# A minibinder at the surface of sigma-E

The target is the ECF RNA polymerase sigma-E factor.

Target sequence: MHDKDNLDSERVLLQRIAEGDGNAFRQLFDQYRDFIYSFALRMTESDTISKDVVQEVFIKIWLQRETLSSLHNLPAYINRLTRNHVLNGIKRKAFETTLLKDLHAGEPDIKRNTPEETLLNKELENLMSRAINHLPKQQQKVYRMSRMDGLKHEEIARELQISRETVKKHMMAAILSMQHYIRIHGGPVSILAICFVGLSR

Starting binder: MPKIKMSEEEKEELEEAIEELQKELKKEIRRAKTYKDAIEFLLLWFDLSRLLEYVDDDDDEMAIYALAKYELVERRFRRLRRRSRR

In silico complex, binder last:
């Protein structure tokens, strides 16, 4: 009973919006604003981004208003718009970064490091070597096959005669262990903070 | 409320975005003028490595979580890069 009444009420609201009724559009905005905001906030943890997502979703709804009355499931449509906006925002930023690099593409000389940069890079390489060597042997092997040899988890599983889930477990353990090692051994101030966080339960 | 799903094409696009940001991070690690900045960039690189493992999960919620967290890591990267160039 309530679902039928809500469908009829939503159909009338969407028809009014399709006809350009701004008050009907405001009613839709008030009805769905908090849902869109809460979803975006859960995903992005940013008030500013979440407000932008709400605005962009409703701009798209208004621009496509003439087709709204034919929607079968308005909540699903709104959820799909919200998700697509978050994903498209990530792709748009990645495209902009690539475009900026393309603008410099005719320029990039292969830059040689200064002596100071060479010493810093050697220290980082040594830190990375120690982090990898700290791993258990099977984790080292899986990590190198994935990151250095470029093998997919399924390929590693086949070569080592283990399950794909075991490969994934080894990769996650390796990544976490290396990250922890780098935090501890990468800087004096960070070492104290990492030790206290690691003792917390 | 509606179910949230992520298609295989969307997961591939997210993986590509994460990997592209990792390439940018590798460049900043090599260019870093202080050890502290290099370590901070490297830790972000490992954060992205974790998100790649979540995108490869069969659970769409983990992929959606990775999508949202990618945005946060990218914002931290931009802030750190700006600071490191001063």
């Amino acid at each position: 009973m309530h679902d039928k009444d809500n469908l009829d009420s939503e159909r009338v609201l969407l028809q009014r919006i399709a006809e350009g009724d701004g008050n009907a559009f405001r009613q839709l905005f008030d009805q769905y604003r908090d849902f869109i905001y809460s979803f975006a906030l859960r995903m992005t943890e940013s008030d500013t981004i979440s407000k932008d997502v709400v605005q962009e979703v409703f701009i798209k709804i208004w621009l496509q208003r003439e087709t709204l009355s034919s929607l079968h499931n308005l909540p699903a449509y709104i959820n799909r718009l919200t998700r697509n906006h978050v994903l498209n925002g990530i792709k748009r930023k990645a495209f902009e970064t690539t475009l900026l690099k393309d603008l410099h593409a005719g320029e990039p000389d292969i830059k040689r490091n200064t002596p100071e940069e060479t010493l810093l890079n050697k220290e980082l390489e040594n830190l990375m070597s120690r982090a990898i060597n700290h791993l258990p042997k099977q984790q080292q092997k899986v990590y190198r096959m994935s990151r250095m040899d470029g093998l997919k988890h399924e390929e590693i599983a086949r070569e080592l005669q283990i399950s794909r889930e075991t490969v994934k477990k080894h990769m996650m353990a390796a990544i976490l262990s290396m990250q922890h090692y780098i935090r501890i051994h990468g800087g004096p101030v960070s070492i104290l903070a990492i030790c206290f966080v690691g003792l917390s339960r | 409320m509606p179910k949230i799903k992520m298609s295989e094409e969307e997961k591939e696009e997210l993986e590509e975005a994460i990997e592209e940001l990792q390439k940018e991070l590798k460049k900043e690690i090599r260019r870093a003028k202080t050890y502290k900045d290099a370590i901070e960039f490297l830790l972000l690189w490992f954060d992205l490595s974790r998100l790649l493992e979540y995108v490869d999960d069969d659970d769409d919620e983990m992929a959606i979580y990775a999508l949202a967290k990618y945005e946060l890591v990218e914002r931290r990267f931009r802030r750190l890069r700006r600071r490191s160039r001063r």

All structures and shifts in binding described here came from computation, not from measurement.

## The middle of binder helix 2

The first mutant combined L42W and F46S. Binder L42 had rested on target M128 and I182, and F46 on those residues plus M178 and Q179. The pair was predicted to be damaging, and no reliable pose emerged. Tryptophan may have crowded this hydrophobic patch, or serine left it uncovered.

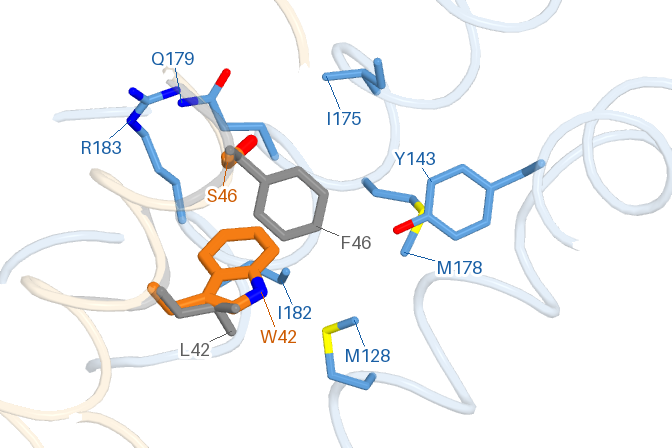
L42W and F46S laid onto the earlier pose near target M128, M178 and I182, with old side chains gray, new ones orange and target residues blue. Dashes in these pictures mark polar contacts in a single prediction; the discussion ignores those that don't recur across predictions.

D47K changed a binder aspartate hydrogen-bonded to target Q179, while A68G changed an alanine with no lasting target contact. This mutant ranked lower than the starting design and could not be placed with confidence. Lysine cannot accept a hydrogen bond as aspartate does, and glycine can loosen a helix, so either might have been responsible.

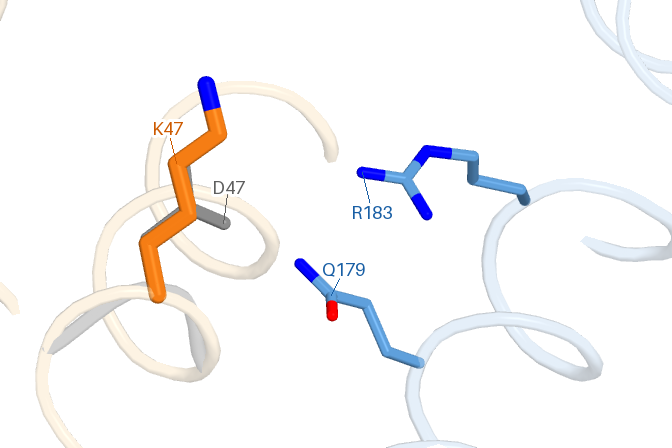
D47K laid onto the earlier pose beside target Q179 and R183.

L43F came with R50I. Binder L43 had lain against target I182 and R183, with a backbone hydrogen bond to Q179, and R50 against I175 and L176. Together they were predicted to weaken binding, leaving the pose uncertain. Both new side chains were hydrophobic, but perhaps poorly shaped for these sites.

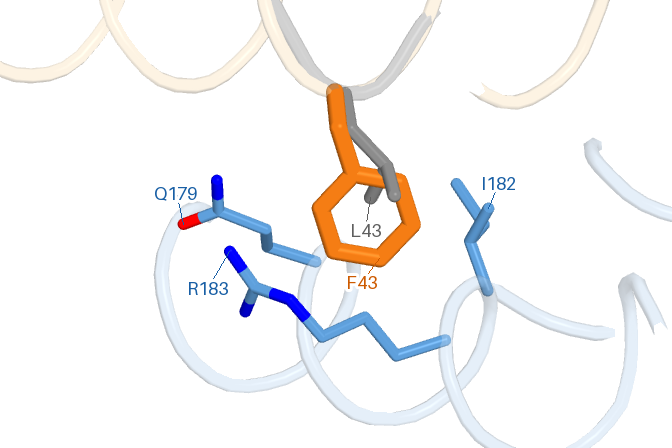
L43F laid onto the earlier pose near target Q179, I182 and R183.

L43I alone altered the same binder leucine. It too ranked lower, without a dependable pose. Isoleucine is the same size but branches nearer the backbone, which suggested that shape mattered here as well as hydrophobicity.

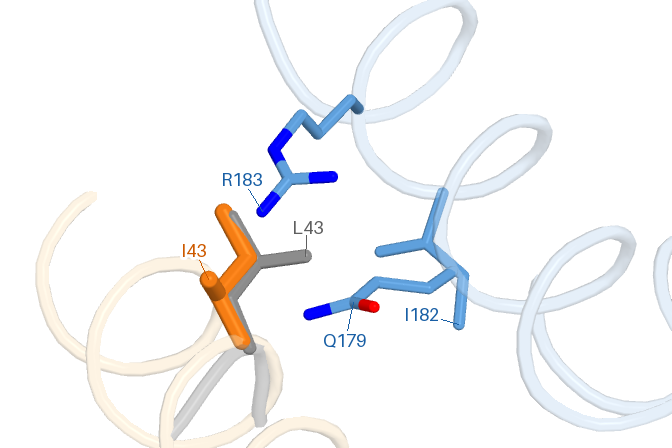
L43I laid onto the earlier pose near target Q179, I182 and R183.

## The margins of the interface

The next mutant carried P2L, Q22M and E74W. Binder Q22 had grazed target R147, whereas P2 and E74 had no regular partners. The trio was predicted to be damaging and yielded no trustworthy complex, a result those sparse contacts did not explain.

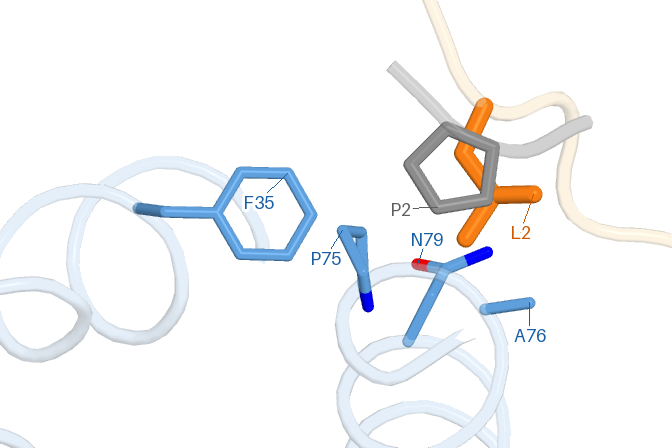
P2L laid onto the earlier pose near target F35, P75, A76 and N79.

I64F enlarged a residue of binder helix 3 that had no persistent target contact. The replacement was predicted to be tolerated, with essentially no change in rank. Phenylalanine found no partner either, although binder Y35 picked up target V189. The starting design remained the running best.

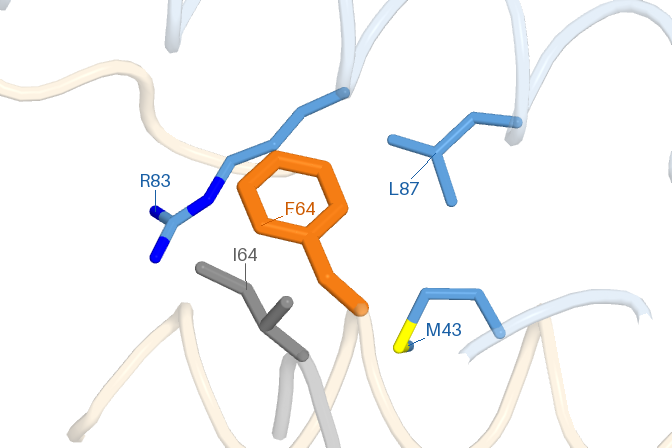
I64F near target M43, R83 and L87.

## Position 46 and the binder's amino terminus

F46L exchanged the binder ring lying on target M128, M178, Q179 and I182 for a smaller aliphatic side chain. It was predicted to strengthen binding and became the running best. Leucine settled on target I175 and Q179, and the pose shifted. Binder L42 left target M128 and L43 lost its backbone bond to Q179, but binder M1, I4 and K5 reached target L81, N84 and K91, respectively. The smaller residue may have allowed a seating that engaged this second surface.

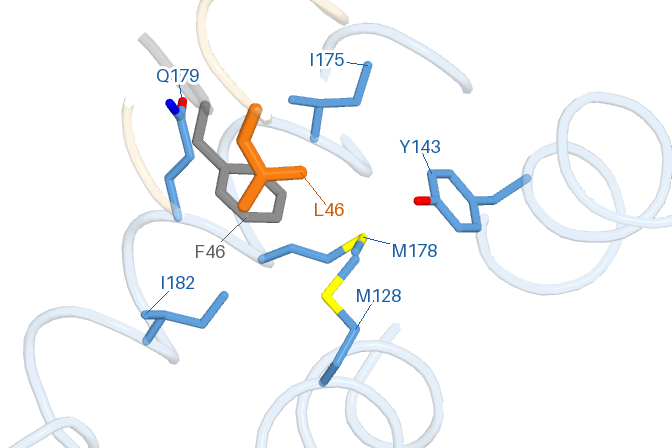
F46L among target M128, I175, M178, Q179 and I182.

E10F removed a binder glutamate that formed a salt bridge with target K91 and leaned on F95. The mutant ranked lower than the running best. Phenylalanine held no steady contact, the pose moved, and the new contacts of binder M1, I4 and K5 disappeared, although L43 regained its bond to target Q179. The charge pair had probably helped to anchor the amino terminus.

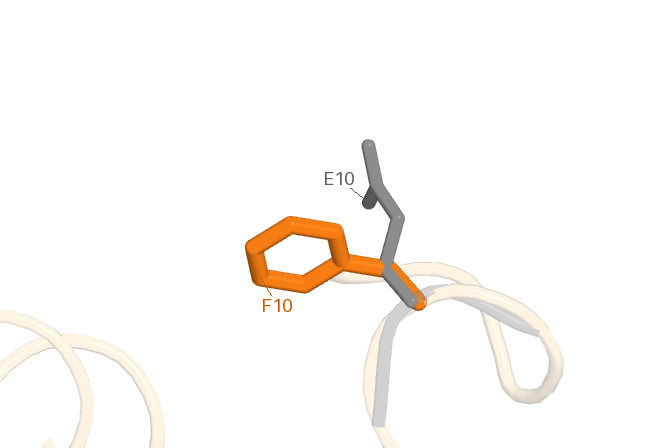
E10F, with the old binder laid onto the new pose and no target residue near enough to draw.

## Binder helices 1 and 3

A68V and E71V were tested together. Binder A68 now sat against target I90, and E71 brushed A94 and L99. Binding was predicted to weaken greatly, and no credible pose remained. Valine is a poorer helix former than either residue, so two so close together may have disturbed helix 3.

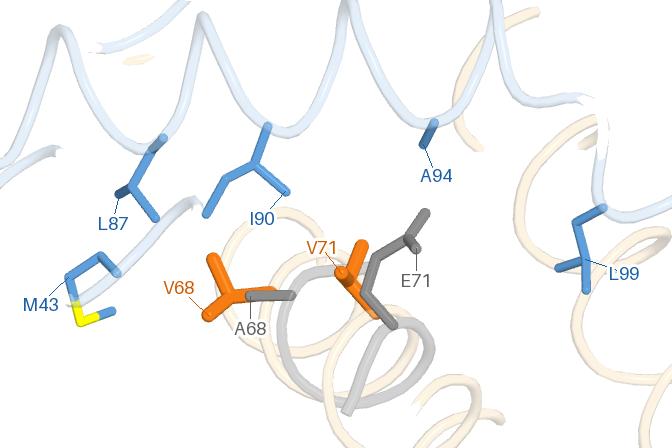
A68V and E71V near target L87, I90, A94 and L99.

Another mutant joined E16L, R30Q and L46A. Binder E16 had lightly touched target L100, R30 had skimmed N113, E117 and N121, and L46 had covered I175 and Q179. It ranked far lower, with no reliable placement. Lost packing at position 46 was a plausible cause, though the other replacements could not be excluded.

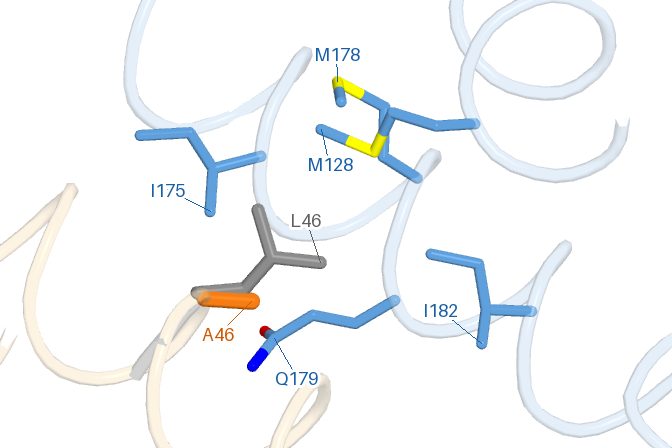
L46A laid onto the earlier pose near target I175, Q179 and I182.

E24L was paired with F77Y. Binder E24 had lain on target L103, close to the like charge of E107, while F77 had no stable target contact. The combination was predicted to be advantageous, and both replacements were carried forward. L24 kept the contact with target L103, Y77 just reached L103 and E107, and binder R81 lost a hydrogen bond to the L103 backbone. Relief of charge repulsion was a reasonable explanation, but neither replacement was tested alone.

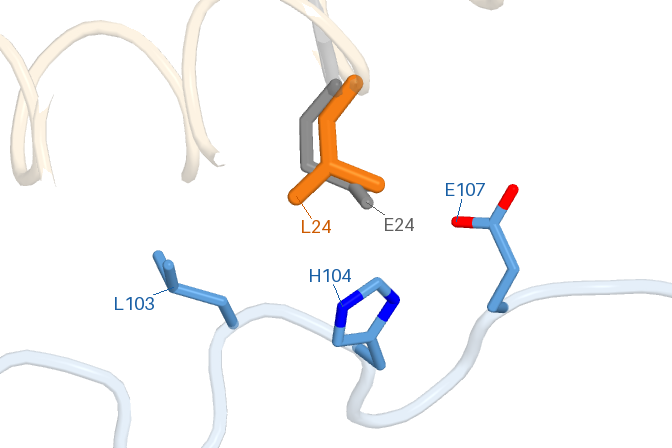
E24L beside target L103, H104 and E107.

A68V then returned by itself, at the binder alanine facing target I90. It was predicted to weaken binding. Valine still met I90, so the extra bulk won no new partner and may have strained a close fit. Elsewhere, binder A17 left target L100 and binder R31 lost a salt bridge with E107.

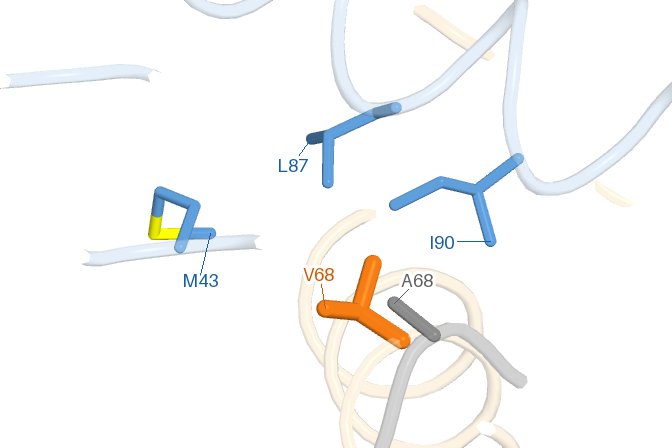
A68V near target M43, L87 and I90.

R30K conserved the charge of a binder residue loosely touching target N113, E117 and N121. The ranking was about unchanged, and the running best stood. Lysine still grazed N113 and N121, suggesting that either long, basic side chain would serve. The binder's A17 and R31 contacts vanished here too, so their loss alone was unlikely to explain the A68V result.

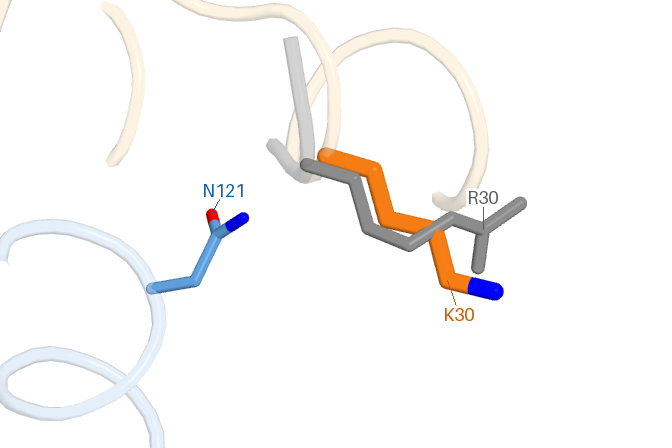
R30K beside target N121.

E10N and E71R replaced two binder glutamates, the first engaged with target K91 and F95, the second lightly touching I90, A94 and L99. The pair was predicted to be severely damaging. Neither new residue kept a regular contact, and in the shifted pose binder M1 left target Y77, R80 and L81. This echoed E10F and was consistent with a need for an acid opposite K91, although E71R may have contributed.

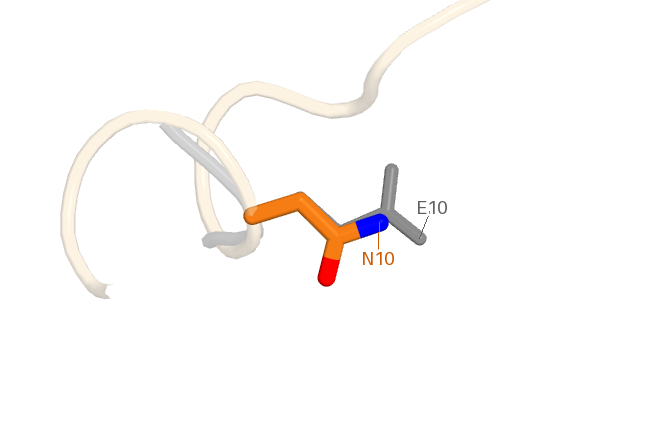
E10N, with the old binder laid onto the new pose and no target residue within drawing range.

## The target surfaces around H153 and L124

E53A trimmed a binder glutamate that made a salt bridge with target R147, hydrogen-bonded to H153 and pressed on M171 and M172. This mutant ranked far lower and had no convincing pose. A lone methyl group probably supplied too little packing to make up for the lost polar bonds.

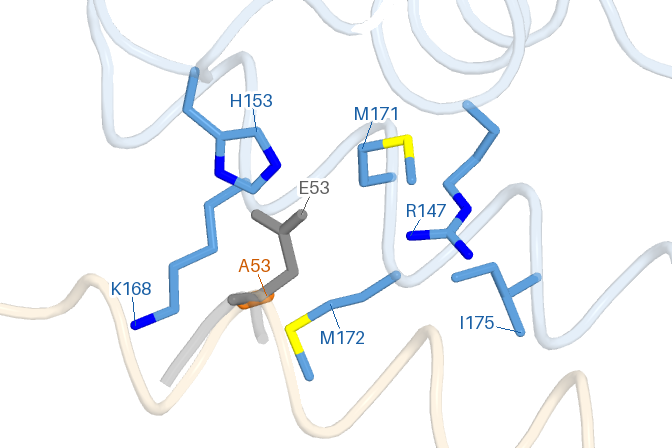
E53A near target R147, H153, M171 and M172.

I29Q put a polar side chain where binder isoleucine had only skimmed target N121 and L124. Predicted to be advantageous, it joined the running best. Glutamine made the same light contacts, and neighbouring binder R30 closed onto target N121. An amide may have suited this partly polar edge, though the contacts offered only a partial explanation.

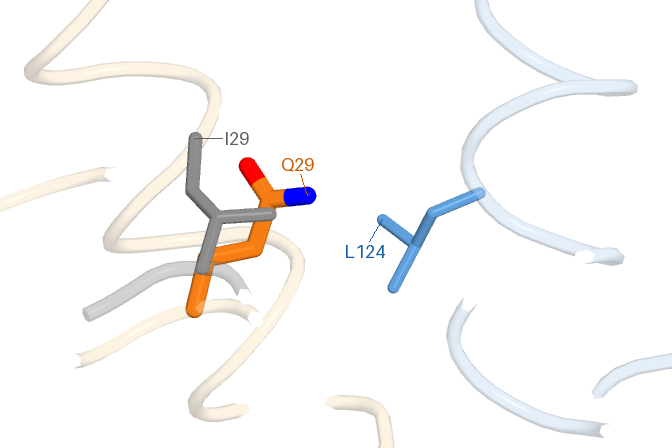
I29Q beside target L124.

E53V, I64F and L67A were introduced together. Binder E53 had engaged target R147, H153, M171 and M172; I64 by now touched L87; and L67 lay across I90, K91, A94 and F95. The mutant ranked higher, and all three replacements were kept. V53 fitted against target H153, K168 and M172, F64 spanned L87 and K91, and A67 merely grazed I90.

Target R147 lost its salt bridge to position 53 and a bond to the binder's S49 backbone, but gained a hydrogen bond from binder Q22 and packing from W45. Binder E20 also bonded to target H104, while M6 left F95. The salt bridge was thus dispensable in this combination, perhaps because valine offered packing that alanine could not. No single replacement could be credited, and I64F had been neutral in the earlier pose.

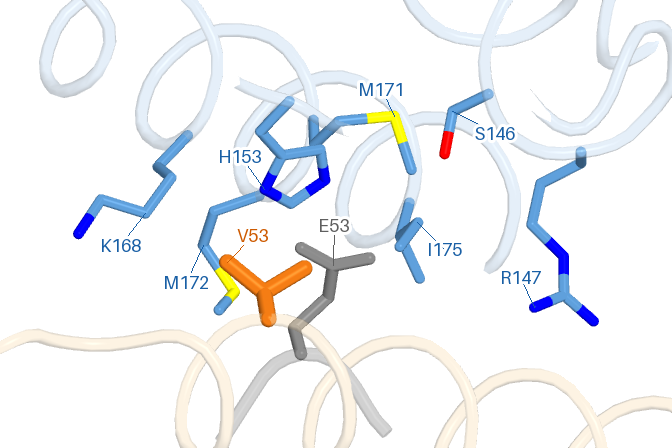
E53V among target R147, H153, K168 and M172.

## What the target asks of a binder

That triple mutant was the best design overall. It differed from the start by E24L, I29Q, F46L, E53V, I64F, L67A and F77Y, ranked far higher, and had a confidently predicted interface.

Final binder: MPKIKMSEEEKEELEEAIEELQKLLKKEQRRAKTYKDAIEFLLLWLDLSRLLVYVDDDDDEMAFYAAAKYELVERRYRRLRRRSRR

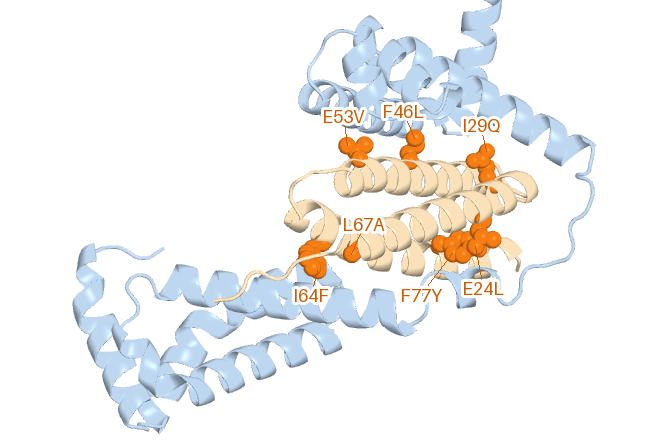
The whole final complex, with the target pale blue, the binder pale orange and side chains that differ from the start as orange spheres.

The predictions favored a hydrophobic face on binder helix 2, with Y35, I39, L42, L43 and L46 covering target L124, I175, Q179 and I182. Leucine was preferred to isoleucine at 43 and to phenylalanine at 46. Binder D47 and R50 bonded to target Q179, and position 53 accepted glutamate or, alongside other replacements, valine.

On the second surface, the models favored glutamate at binder position 10 opposite target K91, alanine at 68 against I90 and, together with Y77, leucine at 24 near L103 and E107. At the edge near target N121, they preferred glutamine at 29 and allowed either arginine or lysine at 30. Acidic binder residues 56 to 58 and 61 met target R164, K168 and R83, though these pairs were never varied.

The predictions argued against removing the acid at position 10, enlarging 68 to valine or cutting 53 back to alanine. Very small residues at 46 were also suspect, although they appeared only in combination with other replacements.